Interviewer: What is the target, and where does the binder sit?

Designer: It is D-aminoacyl-tRNA deacylase from Leptotrichiaceae. The binder, a 75-residue miniprotein with three helices, lies against a patch of helix and loops bearing aromatic and acidic side chains. Every structure and outcome here is a model's prediction, untested by experiment.

Interviewer: The target sequence is: MKIIIQKVNFAKIFVNEKFKGEIGTGIVAYVGISNEDTEKDINFCIDKLINLRIFNDENNKMNLSLKDVNGELLVVSNFTIYGNTKKGRRPSYTDSAPAEKAYKIYDLFLKKLEEVDTRVETGEFGEYMKIVSENDGPVNLIIDSQ

The starting binder is: RTAAERIRAGARDFVRLFFSVYYNRYGKTPEEAAESTRRLLERAKLTDNDELTEAEKQRILVRLDRLIAEARAAQ

Computed backbone of the complex, before any changes:
Amino acid sequence: MKIIIQKVNFAKIFVNEKFKGEIGTGIVAYVGISNEDTEKDINFCIDKLINLRIFNDENNKMNLSLKDVNGELLVVSNFTIYGNTKKGRRPSYTDSAPAEKAYKIYDLFLKKLEEVDTRVETGEFGEYMKIVSENDGPVNLIIDSQ
Amino acid sequence: RTAAERIRAGARDFVRLFFSVYYNRYGKTPEEAAESTRRLLERAKLTDNDELTEAEKQRILVRLDRLIAEARAAQ
């Protein structure tokens, strides 16, 4: 599982041009699902989302987690993260899970997030989504469970 | 079995699953759920480098129309 994360002051999500939800201070997480992903990969990525120390403390040092700042989480399914750009000008997506498996893993990911005391906003799997955000820093990381 | 038979079975299962996700989970109208399902299938075939034939597109449209009618009848 690969997740691109962005530390944000806010983010808004629109699904098919309709406003769906927003977060304040927190993380936007773009979740890419591979053929090899299991519950182990889900648990690893959720632990990183909640506990990575990327928020500034009172001394302006990145010592605080999403949990420590009572931050919010916007979770977006995004298969293009597994895009292979090594050949030609058209990306290849053969390492991305088929949509059925990707949905199953994504649904389980969201269910496990409900068990965490964090406000979570989501898009809609497979739909066209517009995300508007203010990146803080910037701080962008790749969580890779493989 | 033939590759074509496996493709048809996979497309049926795909259409059934994602129509239900869009209609039941995301609360779309039957027509919106069908359109979202069709778009997702077209994208999935493009990423596999498999373009849908006109015959395959028509079979998918017939199945989606049936799912719309079934959802409307259950209202």

Each step changes the template, the best design so far. What comes of R8L, E56D and Q58R?

Designer: Predicted affinity is higher, and all three enter the template. These positions in helices 1 and 3 make no stable target contact before or after. Elsewhere, binder K45 gains a salt bridge to target E100, while binder F14 leaves target A99. The benefit may be indirect, and no single change can be credited.

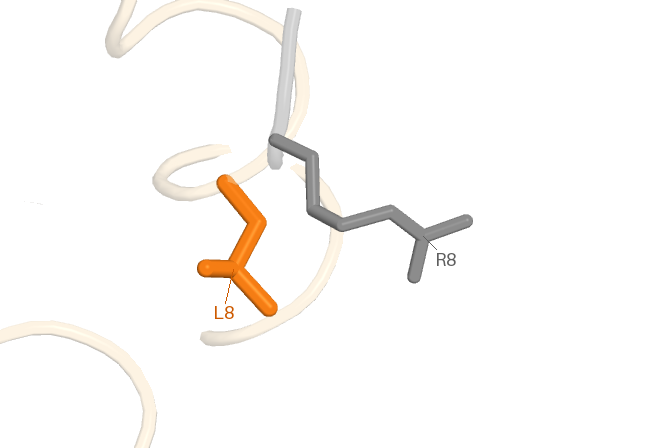
R8L is shown with the old side chain gray and the new one orange; target residues, otherwise blue, are too distant to draw. The close-ups each come from a single predicted structure, whose polar contacts are dashed; the text counts only contacts that most of the models share.

Interviewer: What about F14K, R39T and K45M?

Designer: They underperform in silico. Binder K14 pairs with target E100, but helix 2 gives up its salt bridges from R39 to target E127 and from K45 to E100. The new pairing apparently cannot compensate.

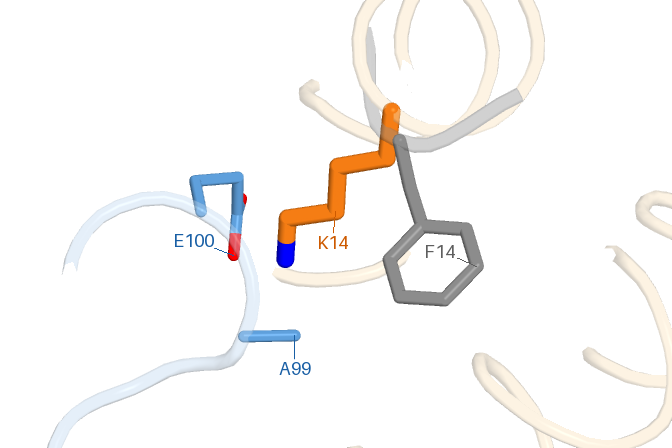
F14K appears with target A99 and E100.

Interviewer: And E42I, A44S and D56E?

Designer: Predicted affinity is essentially unchanged, so the template stays. Binder positions 42 and 56 hold no lasting target contact, and serine at 44, like alanine, only grazes target A99.

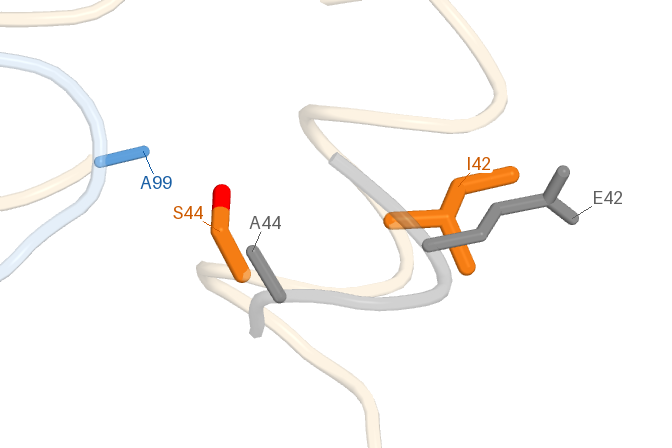
A44S and E42I are drawn with target A99.

Interviewer: How do R43Q, K45Y and A55S fare?

Designer: This step lowers predicted affinity. In helix 2, Q43 loses arginine's hydrogen bond to the backbone of target G126. Binder Y45 rests against target P98 and A99 and bonds to the A99 backbone, but sacrifices the E100 salt bridge. Those losses may outweigh the added packing; binder position 55 stays off the interface.

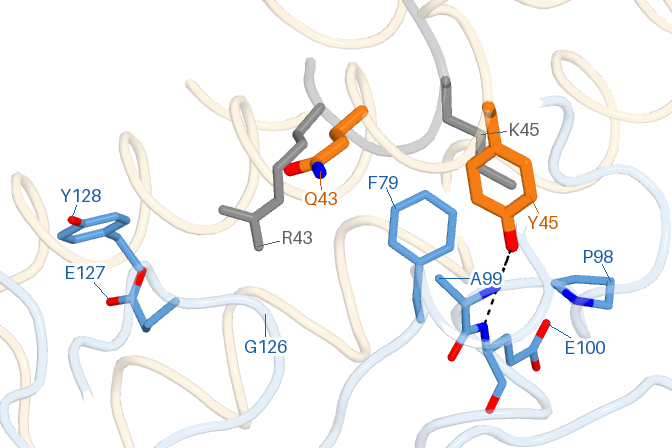
K45Y and R43Q are shown with target residues including F79, A99, E100 and G126.

Interviewer: What does R16E do alone?

Designer: It underperforms badly in silico, although neither residue at this helix 1 position steadily touches the target. Binder K45 loses its bridge to target E100. Reversing a positive charge could weaken attraction to this acidic site, but that is an inference.

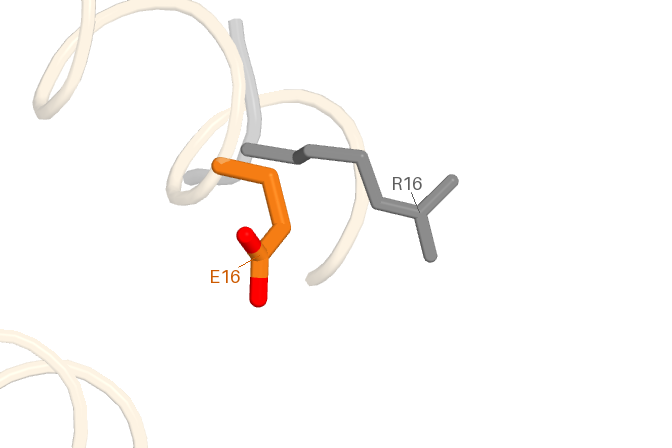
R16E is shown with no target residue near enough to draw.

Interviewer: And A44Y, in helix 2?

Designer: Predicted affinity is lower. Where alanine hardly reaches the target, tyrosine lies against its F79, P98 and A99, and binder L40 gains contact with target F125. The added contacts don't explain the decline; perhaps the ring is too bulky here.

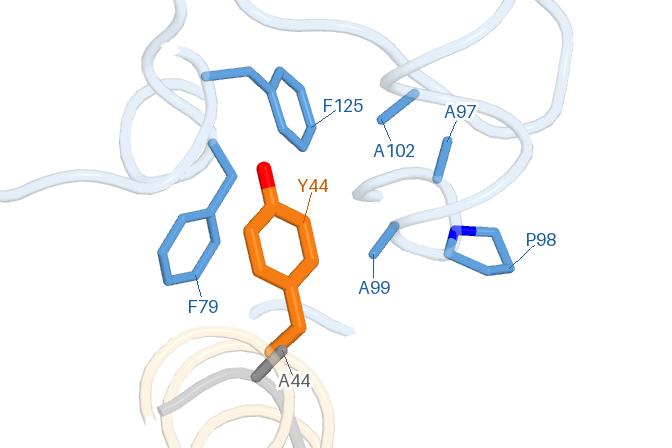
A44Y appears among target residues including F79, P98 and A99.

Interviewer: What happens with R25L?

Designer: Predicted affinity is far lower, and the binder can no longer be placed reliably. In the template, R25 reaches from helix 1 to hydrogen-bond with target Y103 and form a salt bridge with target D107. Leucine can do neither, which suggests that this arginine is an anchor.

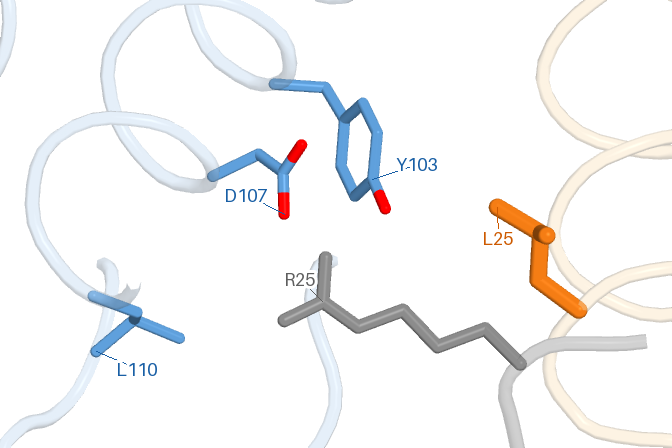
R25L is overlaid on the earlier design's pose, beside target Y103, D107 and L110.

Interviewer: How about V21I, Y26L and R43A?

Designer: The variant greatly underperforms in silico, and its position on the target is uncertain. The template's V21 touches target Y103, while its Y26 and R43 hydrogen-bond to the backbone of target F125 and G126. Leucine and alanine side chains cannot make those bonds, a plausible cause, though the three changes aren't separated.

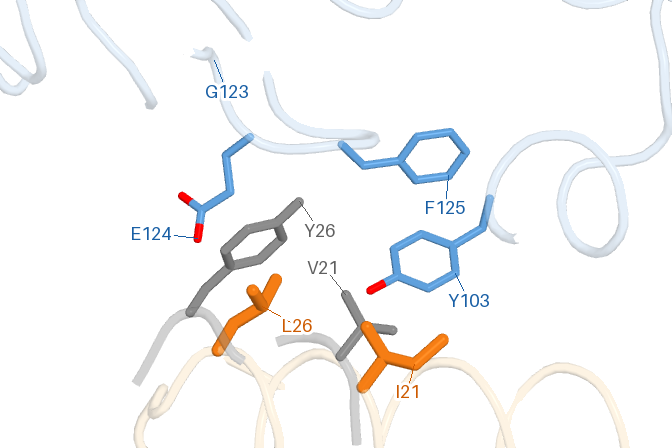
Y26L and V21I are drawn with target Y103, G123, E124 and F125.

Interviewer: Where do R6L, E42I and K45Y lead?

Designer: To lower predicted affinity. Binder positions 6 and 42 don't engage the target, and Y45 again trades the salt bridge with target E100 for contacts with P98 and A99. The repetition hints that charge matters more than packing at 45.

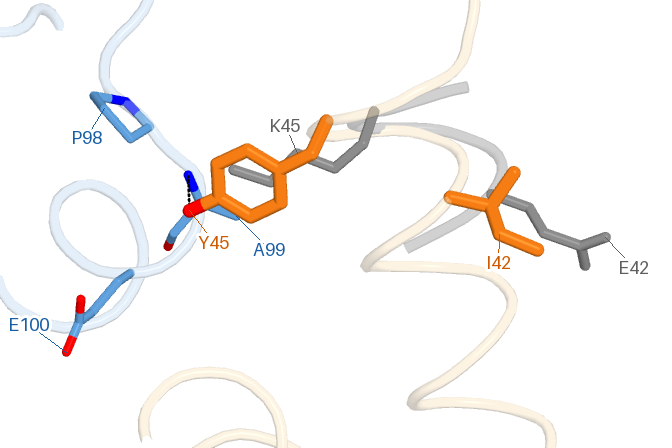
K45Y and E42I appear with target P98, A99 and E100.

Interviewer: What about A44D?

Designer: It outperforms the template in silico and is carried forward. Aspartate nestles against target P98 and A99 and hydrogen-bonds to the A99 backbone, despite the like charge of target E100 nearby. Binder L40 also meets target F125, but it does so with tyrosine at 44 too. A likelier explanation is that a short carboxylate suits an exposed backbone NH at the start of a target helix, a bond that alanine, serine and tyrosine don't make here.

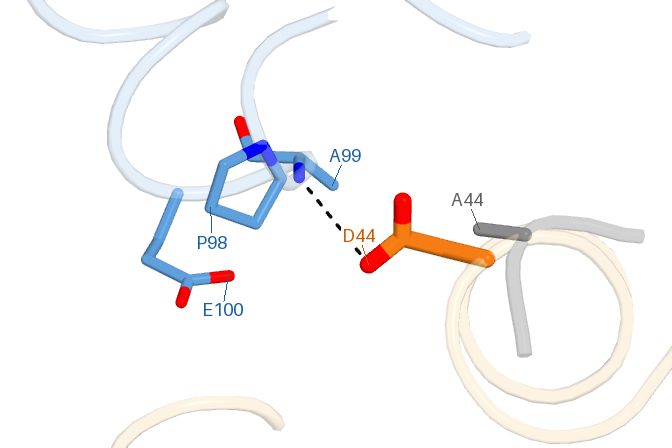
A44D is shown beside target P98, A99 and E100.

Interviewer: On that template, what do N24R, D44A and K45Y give?

Designer: Predicted affinity is lower. Returning to alanine removes the backbone bond to target A99, and binder L40 leaves target F125. Binder Y45 offers target E100 a hydrogen bond in place of a salt bridge. Either change could contribute, while binder position 24 remains out of steady contact.

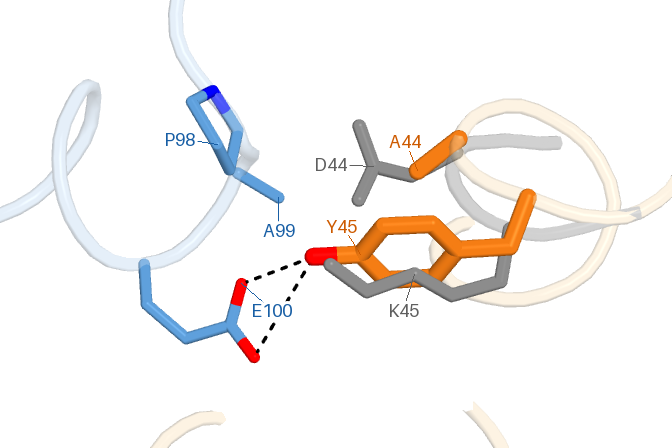
D44A and K45Y are drawn with target P98, A99 and E100.

Interviewer: And Y22K, K28N and K45L?

Designer: They underperform in silico by a wide margin. Binder K22 keeps the backbone bond to target F125 and gains salt bridges to target E124 and E127, but tyrosine's packing against E127 is gone. In the binder's loop, N28 replaces lysine's bridges to those glutamates with a hydrogen bond to E124. Binder L45 loses target E100. Where the positive charges sit seems to matter.

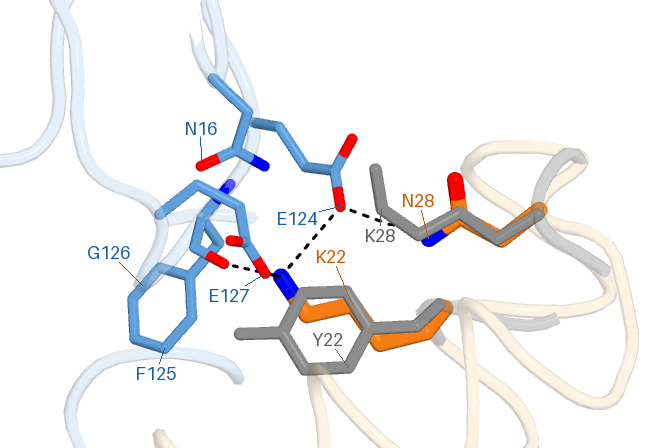
Y22K and K28N appear with target residues including E124, F125 and E127.

Interviewer: What follows from F14R, Y26H and S36R?

Designer: Much lower predicted affinity. The new arginines at 14 and 36 pair with target E100 and E127, respectively. However, the shorter H26 loses tyrosine's packing and backbone bond with target F125, binder R39 loses its bridge to E127, and binder R43 its bond to target G126. Extra salt bridges appear to be a poor exchange for that hold on the target loop.

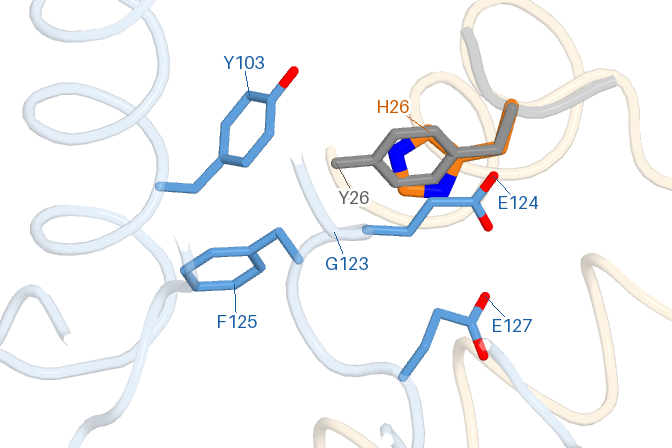
Y26H is shown with target residues including E124, F125 and E127.

Interviewer: And N24R by itself?

Designer: It performs about level with the template in silico and isn't kept. Neither side chain at this helix 1 position maintains a target contact. That points to D44A, K45Y or both as the trouble in the earlier step containing N24R.

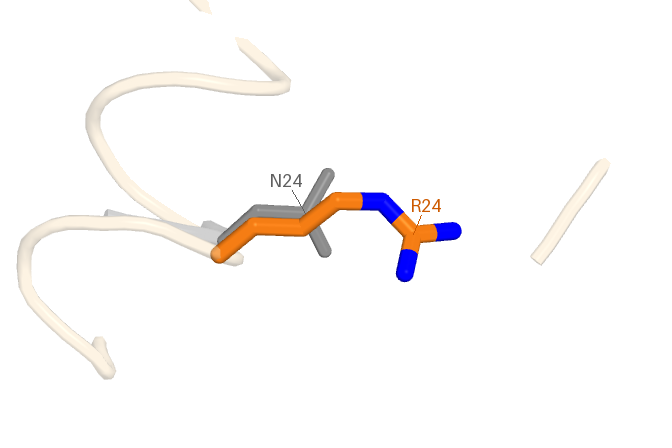
N24R is shown without any target residue in drawing range.

Interviewer: How does K45I do?

Designer: Predicted affinity is sharply lower. Isoleucine cannot form lysine's salt bridge with target E100, and binder F14 loses E100 as well. Binder D44 is no longer close to that glutamate's charge, but any relief seems insufficient. As a lone change, this is the clearest evidence for lysine at 45.

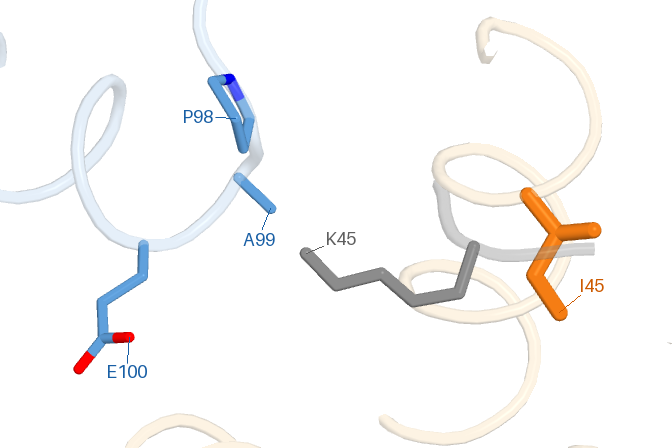
K45I appears beside target P98, A99 and E100.

Interviewer: What about R63Y, in helix 3?

Designer: In silico it underperforms heavily, though neither residue has a stable target contact. Binder F14 shifts from target E100 to A99, binder L40 leaves target F125, and binder R43 loses its bond to target G126. The helices may settle differently, but the contacts don't show why.

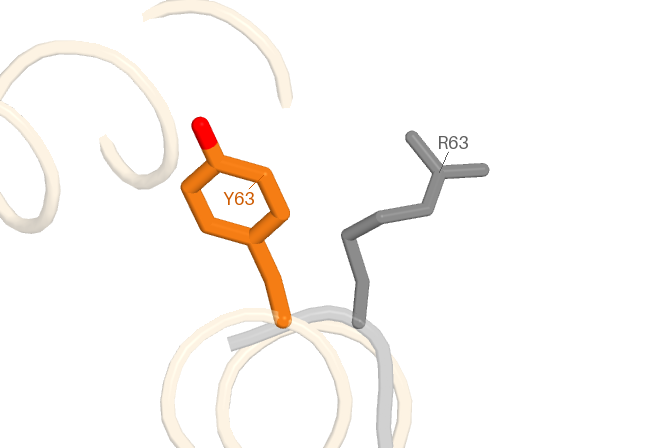
R63Y is shown with the old binder overlaid on the new pose and no target residue close enough to draw.

Interviewer: Which design is best overall?

Designer: The one carrying R8L, A44D, E56D and Q58R. Its predicted affinity is far higher than the starting binder's, and its interface is modelled with confidence.

Its sequence is: RTAAERILAGARDFVRLFFSVYYNRYGKTPEEAAESTRRLLERDKLTDNDELTEADKRRILVRLDRLIAEARAAQ

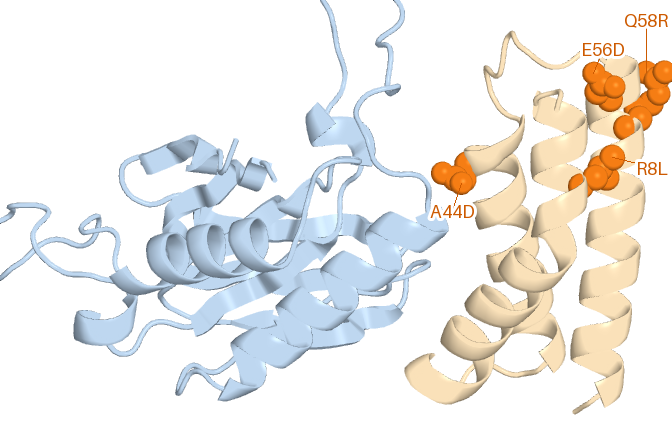
The whole final complex shows the target in pale blue, the binder in pale orange and the changed side chains as orange spheres.

Interviewer: So what does this target want from a binder?

Designer: The predictions favor a hydrophobic center ringed by well-placed positive charges. Binder F14, L17, F18, V21 and L40 cover target A99, E100, Y103 and F125. Around them, binder R25 pairs with target D107, K45 with E100, K28 with E124 and E127, and R39 with E127. Single changes support R25 and K45 most directly. Binder D48 adds a bridge to target R90.

They also favor side chains that hydrogen-bond to the target's backbone: tyrosines at 22 and 26 for F125, arginine at 43 for G126, and a compact aspartate at 44 for A99. They disfavor hydrophobic replacements at 25 and 45, tyrosine at 44, and new salt bridges gained at the expense of established contacts. Even away from the interface, binder R16 and R63 look worth keeping.